Side-chain replacements in a minibinder against a sugar kinase

The target was a sugar kinase from Enterobacterales.

Target sequence: MIDAVEGDNGWCLALVEPDGERTFMSFSGVENQWNADWLSQLRTPRGSLVYLSGYQLASSCGEPLIQWLETVDDVTPFIDFGPRIGDITDDTMARIMACRPIVSLNRQEAIIAAERTGLATDTRTFGEAWVKRFSAPLVVRHDKDGAWYFSAQSSGVVPAFPATVVDTIGAGDSHAGGVLAGLASGWSLADAVLLGNAVASWVVGHRGGDCAPHAKRYSSHTKTYRSLRQ

Starting binder sequence: MSRRRRRRVFRLKSGIEVLAMTSSDGEDIILVALGEDYLSVVNLRVFRRRGKTLEEVLEDFEERLREEGIDDEDVEEVER

Here is the predicted structure of the unmutated complex.
Amino acid sequence: MIDAVEGDNGWCLALVEPDGERTFMSFSGVENQWNADWLSQLRTPRGSLVYLSGYQLASSCGEPLIQWLETVDDVTPFIDFGPRIGDITDDTMARIMACRPIVSLNRQEAIIAAERTGLATDTRTFGEAWVKRFSAPLVVRHDKDGAWYFSAQSSGVVPAFPATVVDTIGAGDSHAGGVLAGLASGWSLADAVLLGNAVASWVVGHRGGDCAPHAKRYSSHTKTYRSLRQ
Amino acid sequence: MSRRRRRRVFRLKSGIEVLAMTSSDGEDIILVALGEDYLSVVNLRVFRRRGKTLEEVLEDFEERLREEGIDDEDVEEVER
């Protein structure tokens, strides 16, 4: 049973190829396609980014994903742990972080992560300590206050775009999509996070309320599947 | 010339929204088509050109739409 039907439907796997012209691929809700054999058949060009959510990593299906991440060559994971961050064991977290992923957290998730790792909970101190401990970049989203980014090269705060919030559903995924698009296009982390802020603010201000109670439904994943087989 | 934000948003006649952003050095423009999928924008289409103005990139994008058989010639800017 795929946990994608737990009612939130917010998880996906995405592969973003290094030329920056690839569209995102999504595998939401497909437990039977989510196994070691399928993962071994994925074509992962050097410099690819892979988007993963914490829902899958915290689930019983997380082990094949982690093993796959430990074996792929020159692929950078981008992980949005989401609300399940507290359910990930210390051993699992250590294995994930050994892959040196780019991690994105909202404010509440950052506090949980800080408490579990014994780091300070204010965002600046937390992010600086995170980079030192894990040698991996971090994004901490602060809603209307923008987003922090941290890397070995630099850190800073990227301002939010103004928005009258209609619905926050999809805010995290839309932010990740924007960041991934920027990174795949060779933009700096700061510019990629600005693009993430731009996409997320537009989505939360326009798409949720404009669609009336989810009149649009989950679309087919066939577009994204074609990209995987090419 | 007091443009502090580099986000511009356009709406196609079909209702598809396209977000355009220029890199901080001004040398690269990315277009991100926001899909109609379930509230998720991770299914993005990226169209990008180096060395062109925004107007040139939009013209190229509209031409590509026509080549794909998408008759969506009116792009309304809805930038905030």

Nothing here was measured; every structure and every outcome is a prediction.

The first candidate changed binder Leu34 to Ile and Tyr38 to Arg. Both sat in loops, Leu34 grazing target Val199, Trp202 and Arg207, and Tyr38 grazing target Tyr218. This form was predicted to grip the target far less tightly than the starting design, which remained the running best. It could not be placed reliably on the target, and the pair alone did not reveal which replacement was responsible.

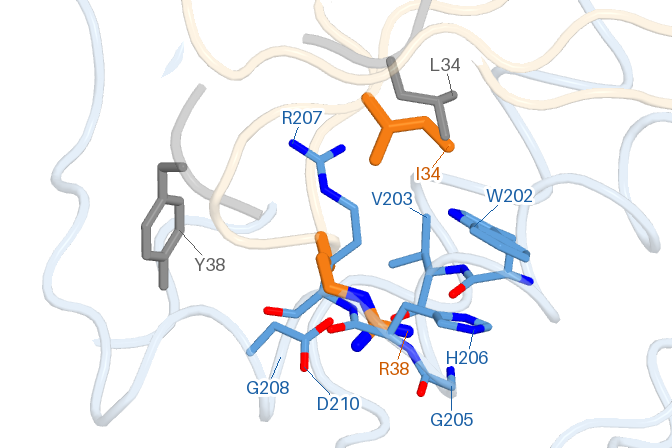
Leu34 to Ile and Tyr38 to Arg, with old side chains gray, new ones orange, and target residues including Trp202, Val203 and Arg207 blue. Dashes in these pictures mark polar contacts in a single prediction; the description keeps to bonds found in a majority of the models.

Binder Ser23, a loop residue resting against target Trp187, was changed to Tyr. The computed binding verdict was strongly unfavorable. No dependable bound arrangement emerged, perhaps because a bulky ring did not fit where the small serine had been.

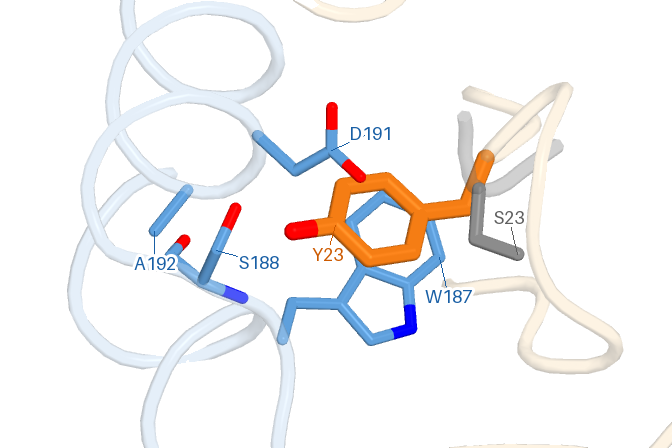
Ser23 to Tyr beside target Trp187, Ser188 and Asp191.

Binder Leu34 to Ile was then tried alone, at the loop position that brushed target Val199, Trp202 and Arg207. The variant showed reduced predicted binding, and its placement was uncertain. Isoleucine branches closer to the backbone than leucine, which may have suited this loop poorly. The loss was smaller than with the pair, suggesting that Tyr38 to Arg had added harm.

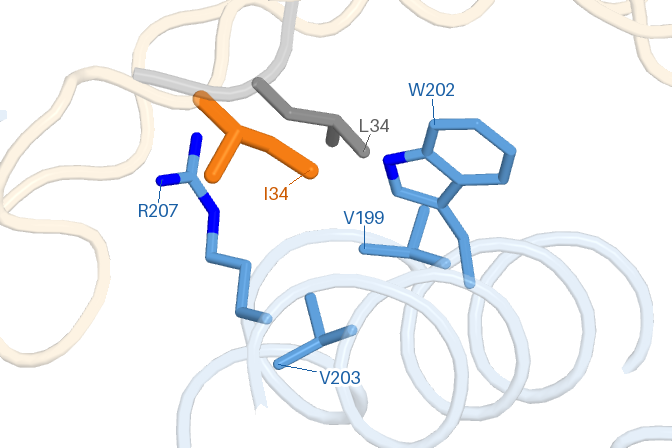
Leu34 to Ile near target Val199, Trp202 and Arg207.

The next candidate changed binder Asp37 to Leu, at a loop position with no lasting target contact. The prediction left the binder holding the target far less tightly, with no trustworthy placement. Contacts did not explain this, although a hydrophobic side chain in place of a turn-friendly aspartate might have altered the loop.

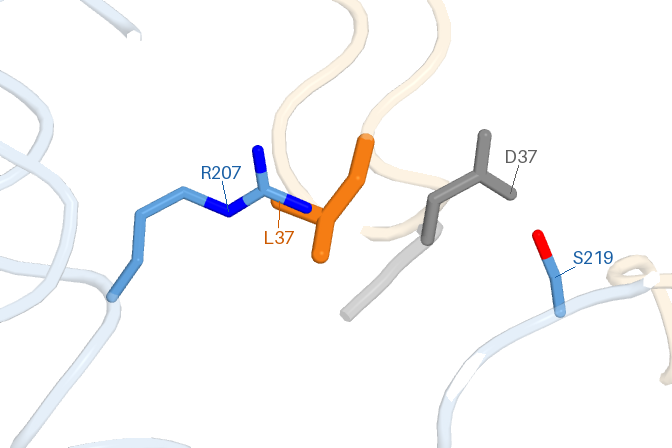
Asp37 to Leu with target Arg207 and Ser219.

Binder Arg48, in the fourth strand and without a persistent target partner, was changed to Leu. The modelled interaction suffered badly. The candidate had no well-defined position on the target, and no lost contact accounted for the drop.

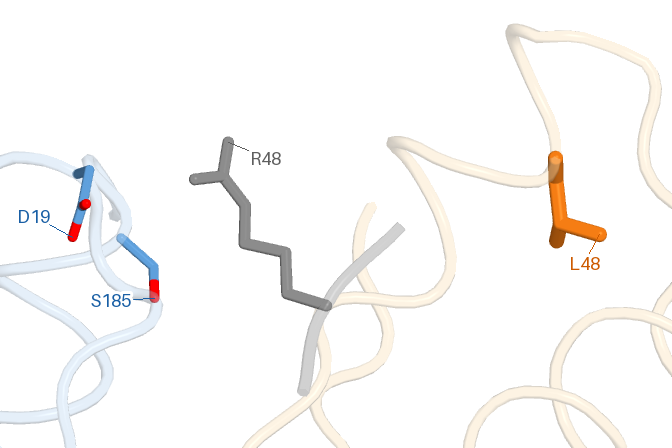
Arg48 to Leu with target Asp19 and Ser185.

Binder Met1 to Arg was paired with Asp28 to Pro. Met1 made no regular target contact, while Asp28, in the third strand, hydrogen-bonded to target Trp187. This form was expected to grip far less tightly, and its bound structure was unresolved. Proline lacks both the carboxylate and a backbone NH, so it may have removed that bond and disturbed the strand, but neither replacement was tested alone.

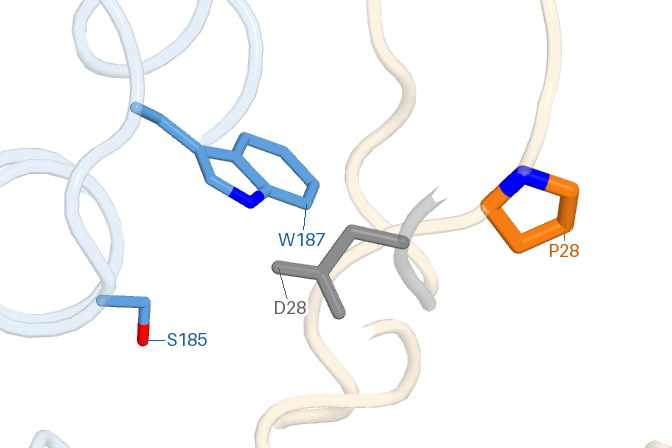
Asp28 to Pro near target Ser185 and Trp187.

Binder Ala33 to Glu was paired with Gly35 to Asp. Ala33, in the third strand, had no lasting target contact, and the loop residue Gly35 hydrogen-bonded through its backbone to target Arg207. The predicted binding verdict was favorable, and this candidate became the running best, carrying both replacements forward.

Glu33 found no stable partner and Asp35 only grazed target Tyr218, but the binder shifted. Its Arg5 now lay against target Leu194, and its Val41 against target Tyr51 and Gly177. Binder Arg6 lost its salt bridge to target Asp191, binder Arg7 its hydrogen bond to the target Ala198 backbone, and binder Glu17 its packing on target Trp202. The benefit plausibly came from this reseating, and could not be assigned to either replacement.

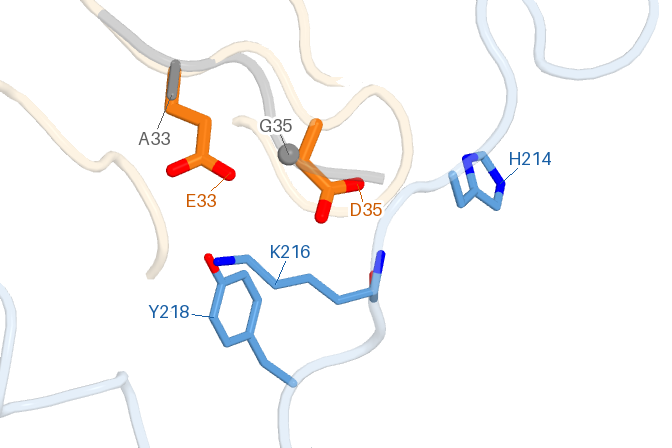
Ala33 to Glu and Gly35 to Asp with target His214, Lys216 and Tyr218.

Binder Ser23, still against target Trp187, was changed to Asn. The variant showed essentially unchanged predicted binding and was not kept. Asn23 preserved that contact, and in the shifted complex binder Arg48 hydrogen-bonded to the backbone of target Ser185. Alongside the tyrosine result, this suggested room for a modest polar side chain but not a large ring.

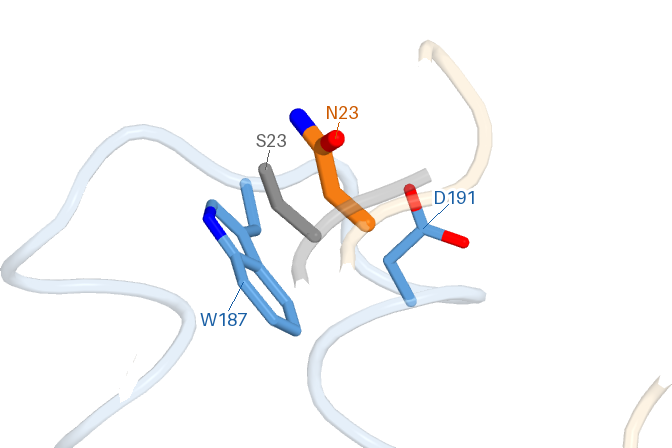
Ser23 to Asn beside target Trp187 and Asp191.

Another candidate combined binder Val46 to Leu with Arg64 to Pro. Val46, in the fourth strand, lightly touched target Arg22, Phe24 and Ala181, while the helical Arg64 formed a salt bridge with target Glu21. As modelled, the pair left the binder attached far less tightly than the running best.

Leu46 only brushed target Ser185, and the salt bridge was gone. The binder moved, regaining the bond from its Arg7 to target Ala198 but losing the packing of its Arg5 on target Leu194 and its Val41 on target Tyr51 and Gly177. Proline may have disrupted the helix, though the larger Leu46 could also have contributed.

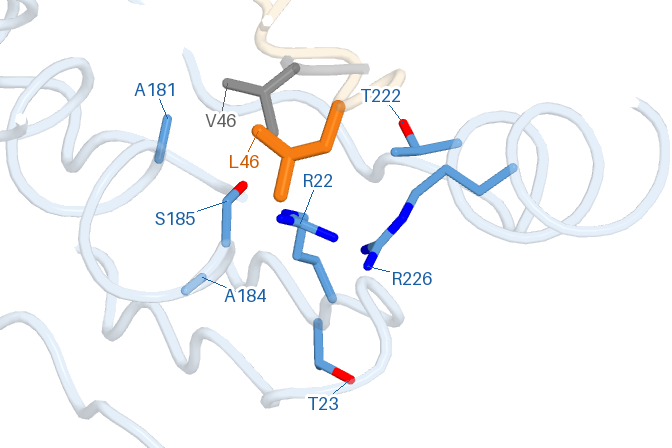
Val46 to Leu near target Arg22, Ala181 and Ser185.

Binder Arg7 to Val was tried with Met21 to Leu. The loop residue Arg7 lay against target Phe161, Ala198 and Trp202 and hydrogen-bonded to Ser201; Met21, in the second strand, touched target Trp187, Leu194 and Leu195. The predicted interaction was largely unaffected, and the running best stood.

Leu21 kept the same partners, while Val7 met target Phe161, Leu194 and Ala198. As the binder shifted, its Arg6 paired with target Asp191, its Val41 backbone bonded to target Arg22 and its Val42 met target Phe24, while its Arg5 left target Leu194. Both new side chains apparently suited this hydrophobic surface without improving the overall fit.

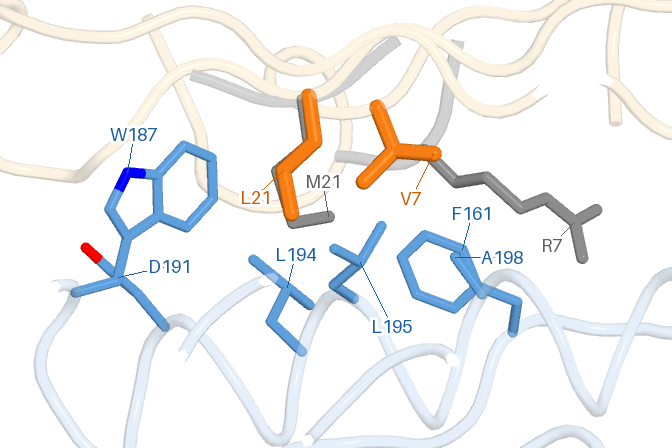
Arg7 to Val and Met21 to Leu with target Phe161, Trp187, Leu194 and Leu195.

Binder Val42, a loop residue touching target Ser26, was changed to Thr. This form was predicted to grip the target more tightly and became the running best. Thr42 lay against both target Cys12 and Ser26, and a shift let binder Arg48 hydrogen-bond to the target Ser185 backbone. Threonine keeps valine's branched shape but swaps a methyl for a hydroxyl, which may better suit this partly polar site. The Arg48 bond had also appeared with Asn23 without a gain, so it was probably not the whole explanation.

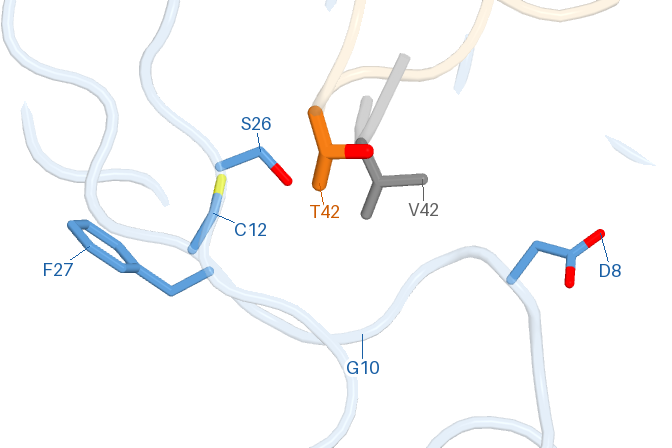
Val42 to Thr near target Cys12, Ser26 and Phe27.

Binder Arg7 to Val was next tried alone. Arg7 rested on target Phe161, Ala198 and Trp202 and hydrogen-bonded to the side chain and backbone of Ser201. The computed binding verdict was neutral, and Arg7 stayed. Val7 again met target Phe161, Leu194 and Ala198. Binder Arg6 took over the salt bridge to target Asp191 from binder Arg5, which also left target Leu194, and binder Met21 traded target Phe161 for Asp191. These exchanges seemed to cancel out.

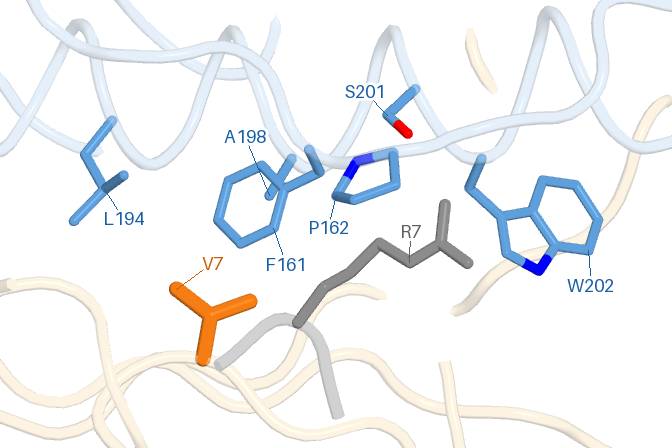
Arg7 to Val with target Phe161, Ala198, Ser201 and Trp202.

Binder Arg7 to Thr, starting from those same arginine contacts, was combined with Leu58 to Met, at a helix position with no regular target partner. The prediction left the binder holding about as tightly, and neither was kept. Thr7 touched only target Phe161, and Met58 gained no partner. Binder Arg5, Arg6 and Met21 rearranged as with Val7 alone, and binder Glu17 hydrogen-bonded to target Trp202, possibly offsetting the lost arginine contacts.

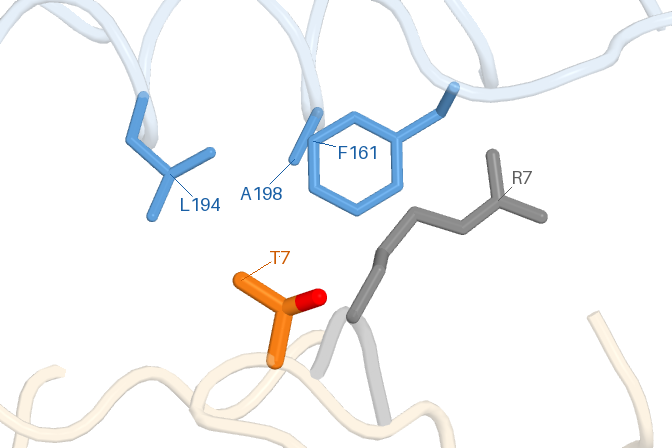
Arg7 to Thr with target Phe161, Leu194 and Ala198.

Binder Lys13, in a loop without lasting target contact, was changed to Thr. The modelled interaction was about the same, and the running best stood. Thr13 likewise had no partner, which probably explained the tolerance. Binder Arg5 gained contact with target Phe161 and lost its salt bridge to target Asp191.

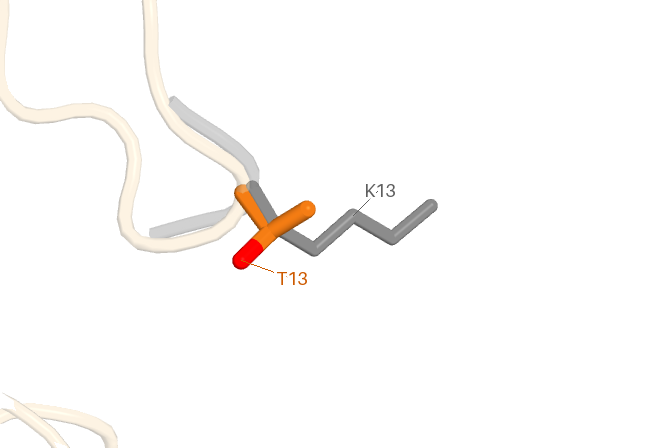
Lys13 to Thr, with no target residue close enough to draw.

Binder Ile30, in the third strand against target Trp187 and Leu195, was changed to Arg. This form was predicted to grip far less tightly and could not be placed reliably. A long, charged side chain was likely a poor match for that hydrophobic patch.

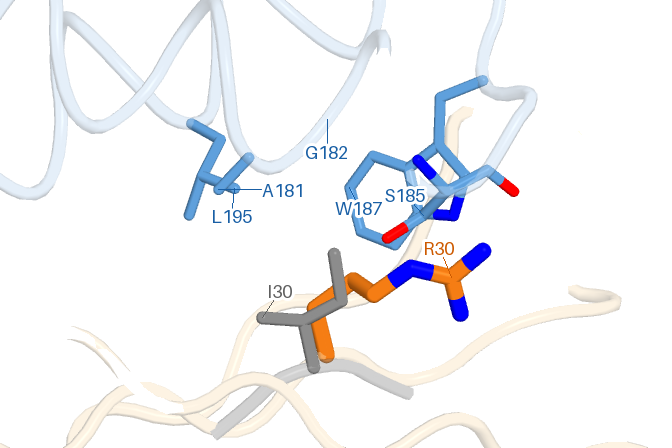
Ile30 to Arg near target Ala181, Trp187 and Leu195.

Binder Phe47 to Ala was paired with Arg48 to Tyr in the fourth strand. Phe47 had no persistent target contact, while Arg48 lay against target Ser185 and hydrogen-bonded to its backbone. The predicted binding verdict was strongly unfavorable. Tyr48 kept both interactions and also reached target Ser227, but the binder shifted and its Val41 lost its packing and backbone hydrogen bond with target Asp173. Removing the Phe47 ring may have loosened the binder's fold, although the earlier leucine result suggested that losing Arg48 could itself be costly.

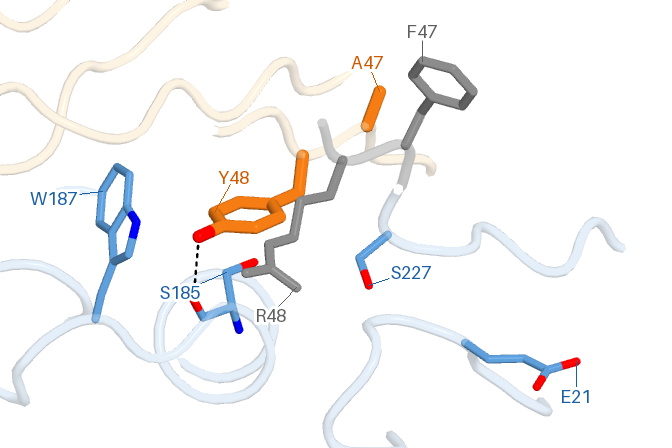
Phe47 to Ala and Arg48 to Tyr with target Ser185, Trp187 and Ser227.

The overall best carried Ala33 to Glu, Gly35 to Asp and Val42 to Thr. It was predicted to bind far better than the starting design, with a confidently modelled interface.

Final binder sequence: MSRRRRRRVFRLKSGIEVLAMTSSDGEDIILVELDEDYLSVTNLRVFRRRGKTLEEVLEDFEERLREEGIDDEDVEEVER

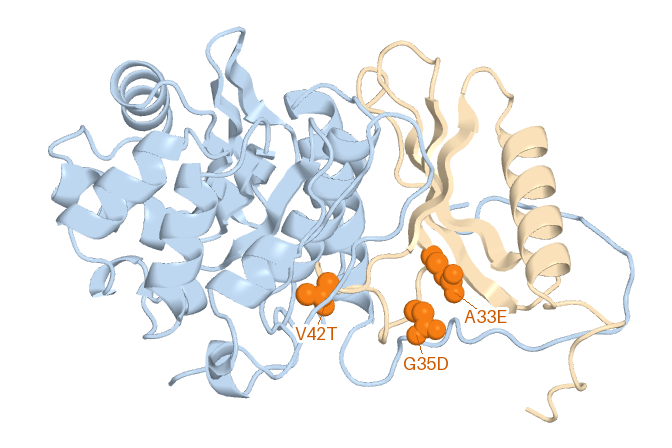
The whole final complex, with the target pale blue, the binder pale orange and side chains that differ from the start as orange spheres.

The predictions favored hydrophobic strand residues at binder positions 19, 21, 30 and 32, together covering target Phe161, Trp187, Leu194, Leu195, Ala198 and Val199. Binder loops extended this surface, with Leu34 and Leu39 on target Trp202, Val41 on target Tyr51, Asp173, Ala176 and Gly177, and Leu44 on target Phe24. Polar links ran from binder Arg5 and Ser24 to target Asp191, from binder Asp28 to target Trp187, and from binder Arg48 to target Ser185.

On the binder, the predictions preferred Thr over Val at 42, Leu over Ile at 34, the acidic pair at 33 and 35, and a small polar residue at 23, while position 7 tolerated Arg, Val or Thr. They disfavored a large ring at 23, Arg at 30 and Leu at 37 or 48. With less certainty, because these came in pairs, they also argued against Arg at 38, proline in a strand or helix, and stripping the ring from Phe47.